Nanobody design against a pyridoxamine 5'-phosphate oxidase N-terminal domain-containing protein

The target is a pyridoxamine 5'-phosphate oxidase N-terminal domain-containing protein from Lactobacillales, possibly just one domain of it. The site is mainly a helix near its N-terminus, where charged and hydrophobic side chains lie close together.

Target sequence: MNYSEELEKTFFRISKKGIAVIATSYKDDISIRPVSVVLYDGKIAFQTSTKLLKYQQIKKNPHVALSVDNISIQCIATIKDHPLKEKIFIDLFKNKHKSSFDNYSHMKSNRVIELEPLKIQRWDYIDKEPYIVTLNLKEKTIQKERYQHDLED

Starting nanobody sequence: QVQLVESGGGLVQAGDSLRLACAASGITFDDYAMGWFRQAPGKEREYIARIGVILRFAYYADSVKGRYTISRDNAKNTAYLQMNSLKPEDTANYYCAANDPLISSTPPSSWAYWGQGTQVTVSS

Backbone model:
């Protein structure tokens, strides 16, 4: 099993979907919502207003999680500049999310949030058998384990 | 209609460099990994390089590693193969191809689209 090939496949699936559910938290306050994402340089990025709960929570706790279909991702967030000042982001975002670009990217309160993935887990079916694939991005390791039901309920 | 068109082949001396280009049309270029194969006379087609879509991870066959560099320019819908320190054994017809990133790249049959090829001849 090749880490680089499986990481590329995973990022490609996220990019094709273009929408991820992000979980943010501060203390006991946990919240989720969809965000429009683009991918570049091994990172996942979206734009948001500084006035929204997700921004405020990220500012205080940069540990976030994403969900896309059968993929879960633990990330650490970095607050960047205004979307129109982030050239790589905005070029991709305009192409992928034109309606959101037209309606929101110009708004003064918006910031780009870059997410660095730390750990990815996929629930895959191969020949109708369930597998859990885990990628650790710090260690650059991959594990593929057949999921086995416990016989005890 | 999908087309992959190679260019930049030719006759060169051993030790020279060449840059091949593969211009794509009729596909969403950002949806495909791009690769290069070569076939010398009387030999089977050799998978030599691949570049991914999102991550710029590159694969190289051992026969070309360290001498060849694959790259892509998504704004121009073009993949490139920079070939340095060319040897007579690099003489071959070079083909670009496009591969669905969700499918294994190992068998040539898993590559969806192919160019017509460009000849590279390296004289001693």
């Amino acid at each position: 099993m090749n880490y680089s090939e499986e990481l590329e496949k995973t990022f490609f699936r996220i990019s094709k979907k273009g929408i991820a559910v992000i979980a943010t938290s501060y203390k006991d306050d946990i919240s989720i919502r969809p965000v429009s994402v683009v991918l570049y340089d091994g990172k996942i990025a979206f734009q948001t207003s500084t006035k929204l709960l997700k921004y405020q929570q990220i500012k205080k706790n940069p540990h976030v999680a994403l969900s896309v279909d059968n993929i879960s991702i633990q990330c650490i967030a970095t607050i960047k500049d205004h979307p129109l000042k982030e050239k790589i982001f905005i070029d991709l975002f305009k192409n992928k999310h034109k309606s959101s670009f037209d309606n929101y990217s110009h708004m003064k309160s918006n910031r780009v949030i870059e997410l660095e993935p730390l750990k990815i887990q996929r629930w895959d079916y191969i020949d109708k058998e369930p597998y859990i694939v885990t990628l650790n991005l710090k260690e650059k390791t991959i594990q593929k384990e057949r999921y086995q039901h416990d016989l005890e309920d | 209609q999908v087309q992959l068109v190679e260019s930049g082949g030719g006759l060169v001396q051993a030790g020279d460099s060449l840059r091949l280009a593969c211009a794509a049309s009729g596909i969403t270029f950002d949806d495909y990994a791009m690769g290069w194969f070569r076939q010398a006379p009387g030999k089977e087609r050799e998978y030599i390089a691949r570049i991914g879509v999102i991550l710029r991870f590159a694969y190289y066959a051992d026969s070309v590693k360290g001498r060849y560099t694959i790259s892509r320019d998504n704004a121009k819908n073009t993949a490139y193969l920079q070939m340095n320190s060319l040897k007579p054994e690099d003489t071959a017809n070079y083909y670009c191809a496009a591969n669905d990133p969700l499918i294994s790249s190992t068998p040539p049959s898993s590559w969806a689209y192919w160019g017509q090829g460009t000849q590279v001849t390296v004289s001693s």

Numbering is sequential along each chain, with no antibody scheme. The structures and binding changes here all come from computation, not from laboratory measurement.

The binder starts with its CDR2 loop against target S4, L7, E8, F11, F12, S15 and L39. CDR3 rests on target F12 and R13, and CDR1 reaches target K16. Each step alters the running best, initially this starting design.

Step 1 is G52S+P101V. Binder G52 in CDR2 grazes target E8, and P101 in CDR3 packs against target F12. Applied to this binder, the pair yields a much looser predicted binder. The variant has no reliable placement on the target. Replacing glycine or proline can alter a loop's shape, so either swap could be responsible.

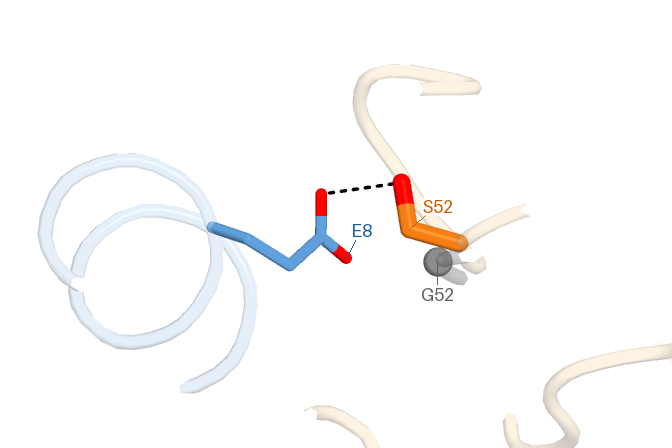
G52S beside target E8, with the old side chain in gray, the new one in orange and target residues in blue. Each close-up shows one of several predicted models, with close polar atoms joined by dashes; the text goes by what most predictions agree on, which may be fewer bonds.

Step 2 is I54L+L102D. Binder I54 in CDR2 lies against target F11, F12, S15 and L39, with its backbone hydrogen-bonded to E8. L102 in CDR3 covers target F12 and R13. The bottom line is poorer predicted binding. The binding geometry is uncertain, and both swaps disturb hydrophobic contacts, so neither can be singled out.

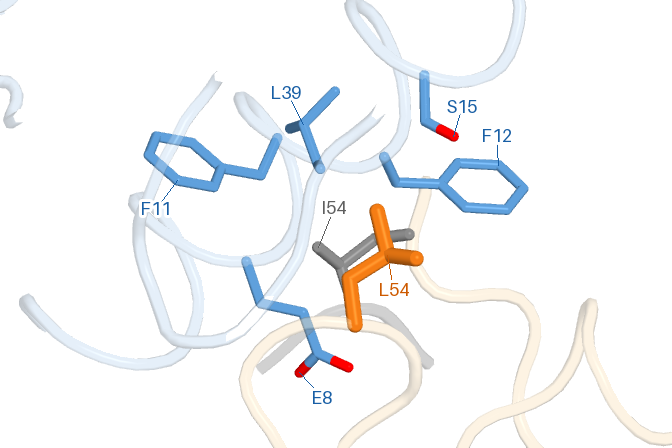
I54L among target E8, F11, F12, S15 and L39.

Step 3 is L102E alone, replacing the leucine on target F12 and R13. Judged against the running best, it confers essentially no change in predicted binding, and it is not kept. Glutamate retains that packing and adds a salt bridge to R13. The attraction may just offset the cost of drawing a charge away from water.

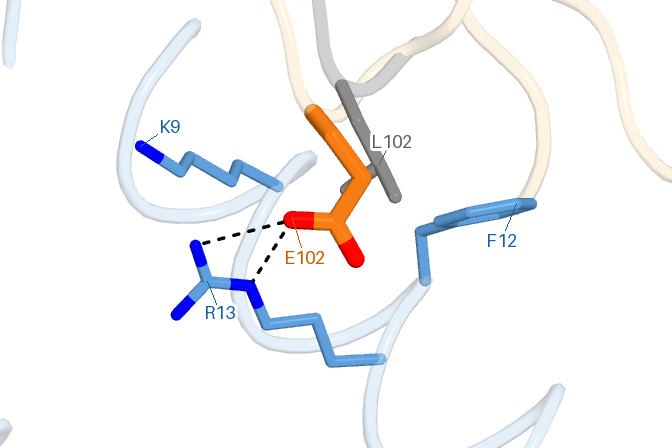
L102E beside target K9, F12 and R13.

Step 4 is R56Q+S105L. Binder R56 in CDR2 has no lasting target contact, and S105 in CDR3 only brushes target E5. In summary, the prediction is a large improvement, and this becomes the running best. The backbone of Q56 hydrogen-bonds to target E8, while L105 makes no consistent contact. Elsewhere, binder R50 gains a salt bridge to target E5, and binder Y59 packs against S4 and hydrogen-bonds to the E5 backbone. The loops probably seat better, though the credit cannot be divided between the swaps.

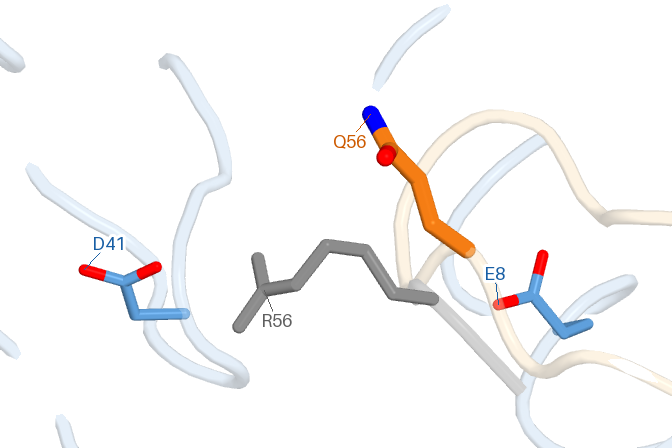
R56Q near target E8 and D41.

Step 5 is G52F, at the glycine that skims target E8. Applied to this binder, it yields a tighter predicted binder and is carried forward. The ring packs against target E5 and E8, and binder I54 gains packing on E8. In exchange, I54 leaves target S15, binder F57 leaves target L7, and Q56 loses its hydrogen bond. Phenylalanine seems to fill empty space along the glutamates' carbon stems, which offer nonpolar surface despite their charged tips.

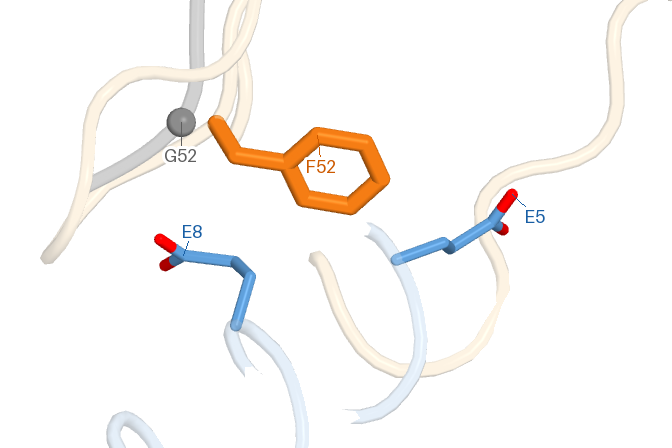
G52F beside target E5 and E8.

Step 6 is F57T+L102Y. Binder F57 in CDR2 now rests on target S4 and E8, and L102 on target K9, F12 and R13. The bottom line is far poorer predicted binding. No convincing complex emerges. Losing the ring at 57 could remove support, and adding one at 102 could crowd the helix.

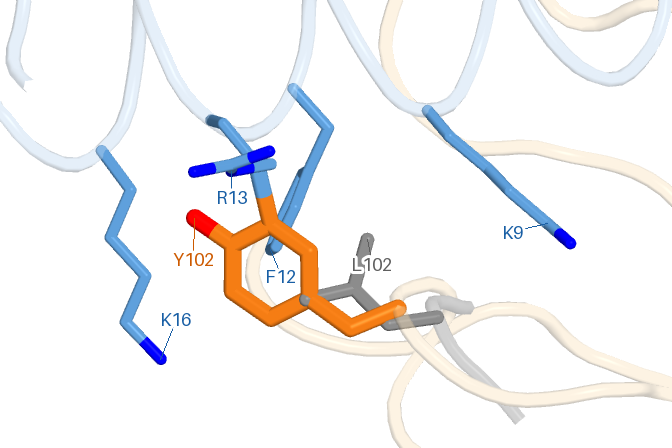
L102Y near target K9, F12, R13 and K16.

Step 7 is D30E+I54M. Binder D30 in CDR1 hardly reaches target F12, while I54 packs against target E8, F11, F12 and L39. Judged against the running best, the pair confers greatly diminished predicted binding. E30 stays marginal. M54 keeps the backbone bond to E8 but trades L39 for S15, and binder L55 stops packing against E8. Flexible methionine may fit this patch less snugly than branched isoleucine, although D30E could contribute.

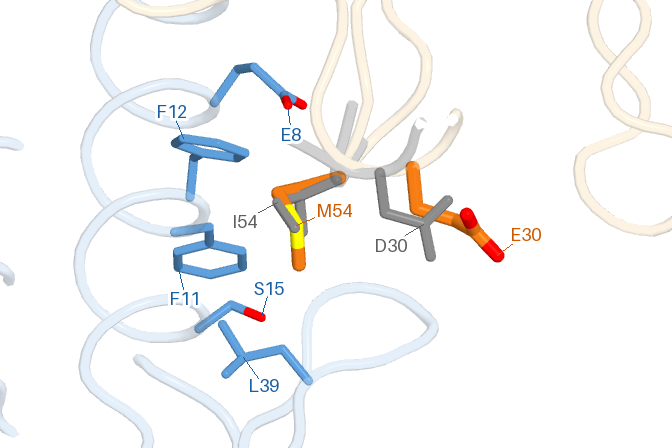
I54M and D30E, with target E8, F11, F12, S15 and L39.

Step 8 is F52G+L102D. Binder F52 lies on target E5 and E8, and L102 on target K9, F12 and R13. In summary, a major setback is predicted, with no dependable docking position. The variant amounts to the step 4 design plus L102D. Since that design docks with glycine at 52, aspartate is implicated, perhaps because it is too short to pack as leucine and glutamate do.

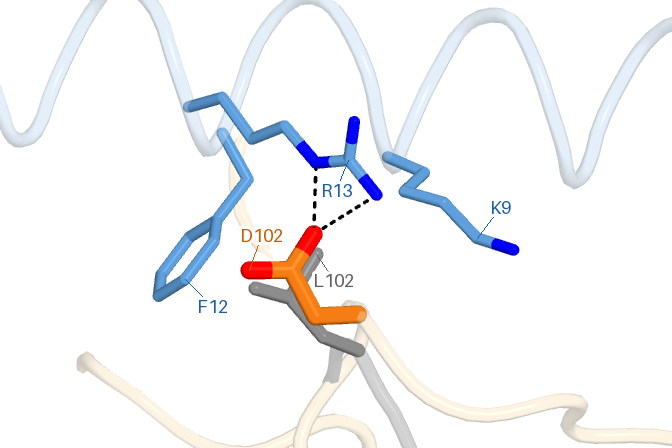
L102D beside target K9, F12 and R13.

Step 9 is F52L+P101L, replacing the binder's ring on target E5 and E8 and its proline on target F12. Applied to this binder, the pair is expected to yield a much looser complex. Its orientation is unresolved. Both replacements are hydrophobic, which suggests that shape or loop rigidity matters in at least one of these positions.

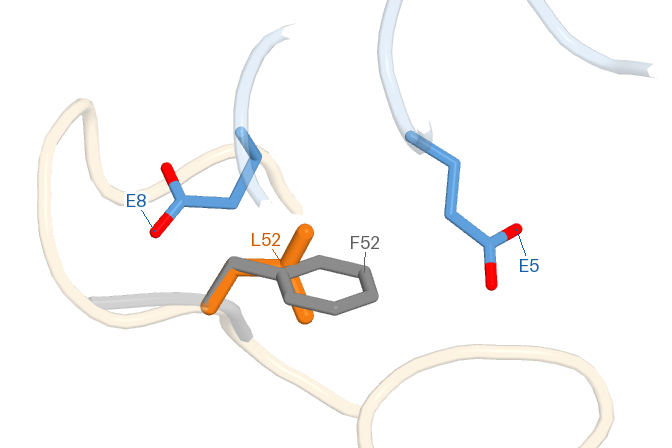
F52L near target E5 and E8, with the variant laid onto the earlier design's pose.

Step 10 is D31P+S104T. Binder D31 in CDR1 forms a salt bridge with target K16, and S104 in CDR3 lightly touches target E5 and K9. The bottom line is much poorer predicted binding, without a trustworthy model of the interface. Proline cannot make the salt bridge and may distort CDR1, but this step alone cannot separate the swaps.

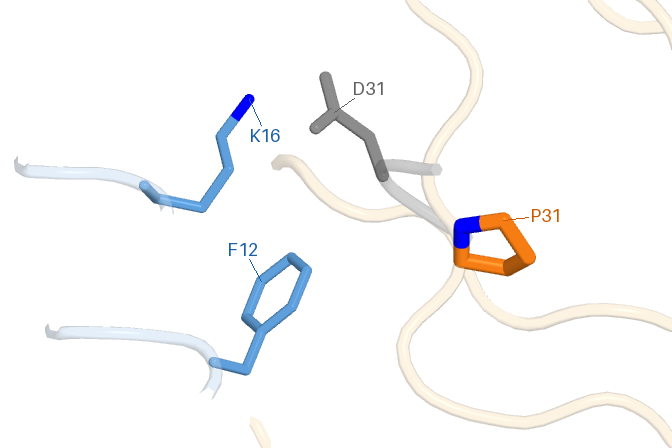
D31P near target F12 and K16.

Step 11 is D31A+P101D, changing the binder residues that meet target K16 and F12, respectively. Judged against the running best, the pair confers sharply diminished predicted binding. The nanobody finds no clear seat. Alanine removes a charge pair and aspartate puts a charge beside an aromatic ring, either of which could be costly.

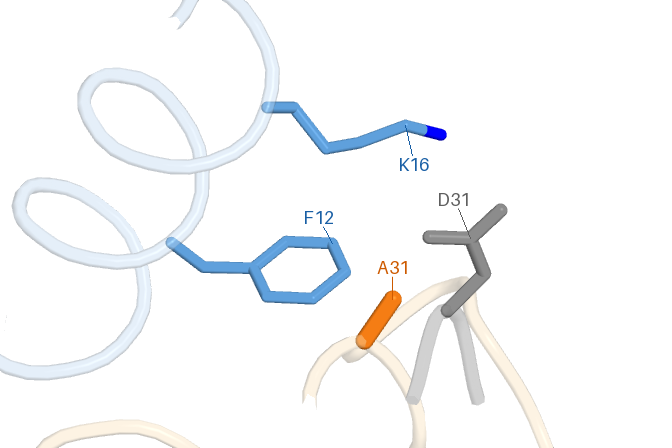
D31A near target F12 and K16.

Step 12 is D31L+S104T, again replacing the partner of target K16 and the serine near target E5 and K9. In summary, the prediction is a setback. L31 packs against target F12 and T104 against E5 and K9, but this apparently does not repay the lost salt bridge. The variant differs from step 10 only at 31, so proline seems more disruptive there than leucine.

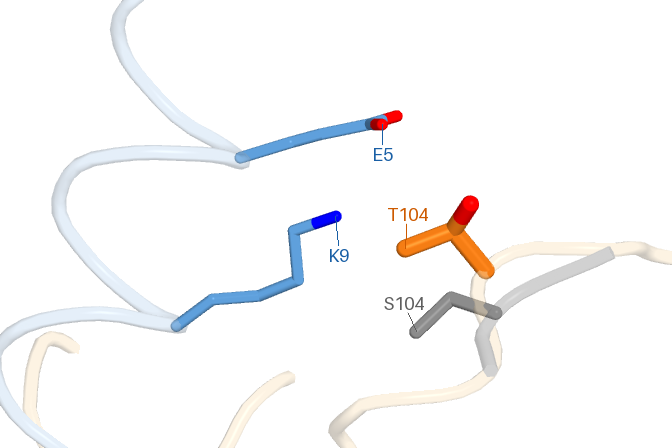
S104T beside target E5 and K9.

Step 13 is L102K, at the leucine spanning target K9, F12 and R13. Applied to this binder, it yields a far looser predicted binder, with no credible bound arrangement. Repulsion from K9 and R13 is the likely cause, consistent with the tolerance of glutamate in step 3.

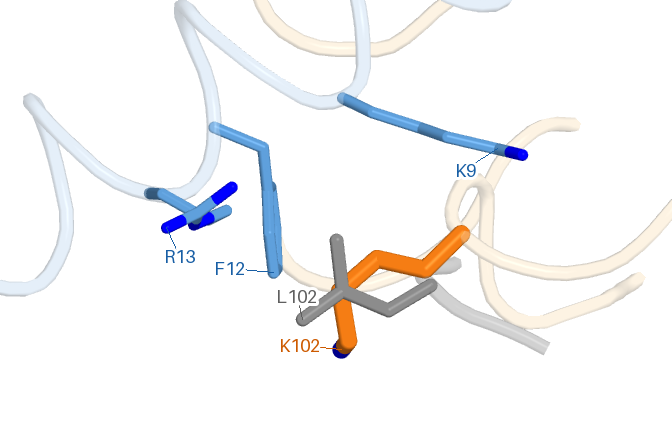
L102K beside target K9, F12 and R13.

Step 14 is F57Y+Y59V, both in CDR2. Binder F57 packs against target S4 and E8, and Y59 hydrogen-bonds to target N2 and the E5 backbone. The bottom line is improved predicted binding, making this the running best. Y57 extends its packing to E5, and the backbones of both Y57 and Q56 bond to E8. V59 scarcely meets E5, binder R50 loses its salt bridge, and I54 stops packing against E8. A closer backbone fit around E8 may outweigh these losses, though neither swap is tested alone.

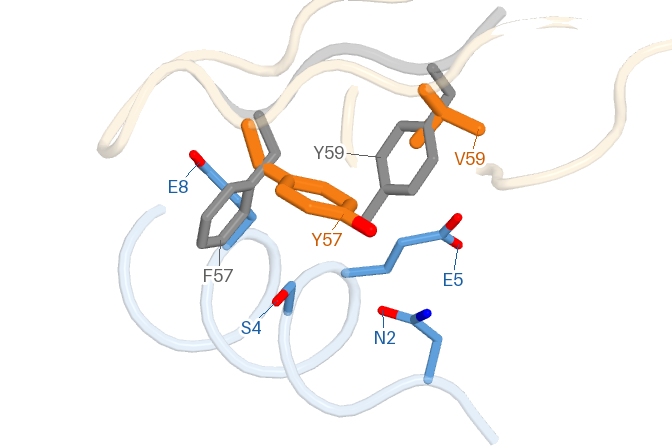
F57Y and Y59V near target N2, S4, E5 and E8.

Step 15 is L55F+L102Y. Binder L55 in CDR2 packs against target L7, E8 and F11 and bonds to E8 through its backbone, while L102 covers target K9, F12 and R13. Judged against the running best, the pair confers greatly diminished predicted binding. F55 adds contact with target G42, Y102 hydrogen-bonds to R13 but leaves F12, and R50 regains its salt bridge. However, I54 loses target L39, and binder S104 loses the hydrogen bonds it makes to target E5 and K9 in the running best. One or both rings may push neighbours out of place.

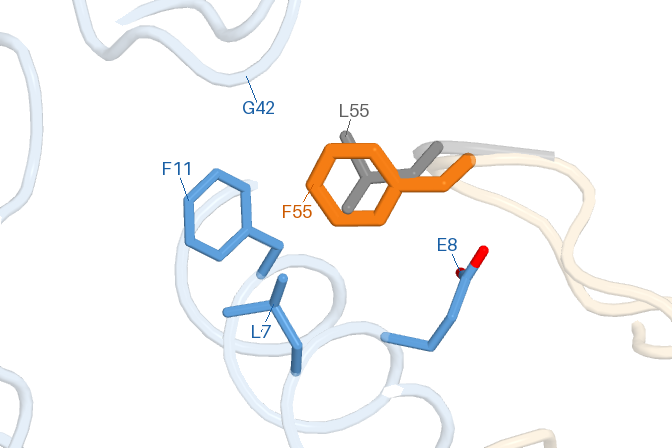
L55F among target L7, E8, F11 and G42.

Step 16 is P101R, replacing the proline against target F12. In summary, a large setback is predicted, and no well-defined complex results. Every variant replacing this proline fares badly, but here the swap stands alone. Proline probably braces CDR3 while offering F12 a compact nonpolar surface.

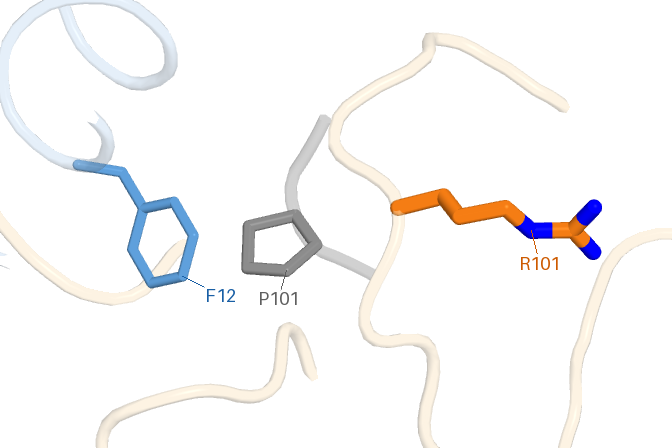
P101R near target F12, with the variant laid onto the earlier design's pose.

Step 17 is V59F+S104R. Binder V59 is at the fringe of target E5, and S104 hydrogen-bonds to target E5 and K9. Applied to this binder, the pair yields a much looser predicted binder. F59 packs against target N2, S4 and E5, but R104 holds no stable contact, and Y57 loses its E5 packing and its backbone bond to E8. Arginine may be too long to replace serine, and the new ring may displace Y57.

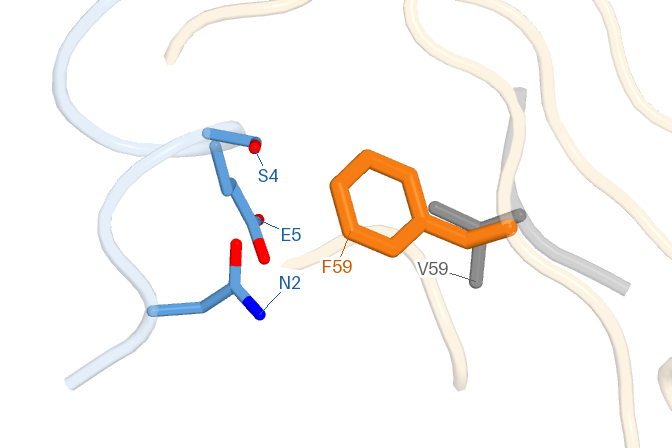
V59F beside target N2, S4 and E5.

The best design overall comes from step 14 and carries G52F+R56Q+F57Y+Y59V+S105L. Its predicted binding is far better than that of the starting design, and its interface is modelled with confidence.

Final nanobody sequence: QVQLVESGGGLVQAGDSLRLACAASGITFDDYAMGWFRQAPGKEREYIARIFVILQYAVYADSVKGRYTISRDNAKNTAYLQMNSLKPEDTANYYCAANDPLISLTPPSSWAYWGQGTQVTVSS

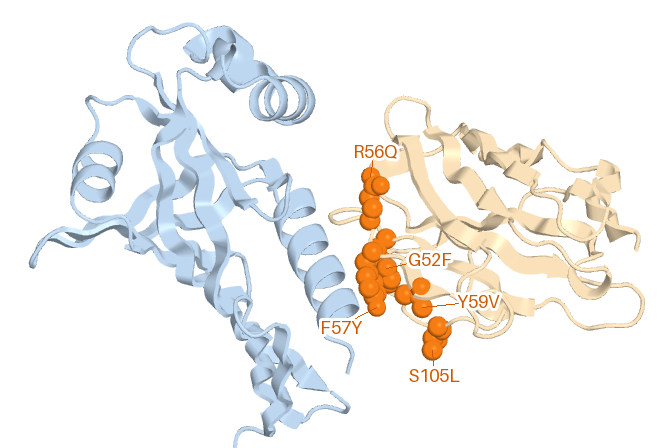
The whole final complex, with the target in pale blue, the binder in pale orange and side chains that differ from the start as orange spheres.

The predictions favor a binder whose CDR2 wraps around target E8, with backbone hydrogen bonds from positions 53 through 57. Aromatic rings suit binder 52 and 57, where they lie along target E5 and E8. Binder I54 and L55 supply branched hydrophobic side chains for the patch formed by target L7, F11, F12 and L39. Glutamine at 56, valine at 59 and leucine at 105 accompany predicted gains, but only in paired swaps.

Beyond CDR2, the predictions favor aspartate at binder 31 for target K16, proline at 101 against F12, and a small hydrogen-bonding serine at 104 for E5 and K9. Binder 102 suits leucine, with glutamate about equal on the starting design. The clearest things to avoid are lysine at 102 and arginine at 101, and probably aspartate at 102 and proline at 31. Paired swaps also caution against losing the K16 salt bridge, replacing I54, or adding bulk at 55, 102 and 104, even when new contacts appear.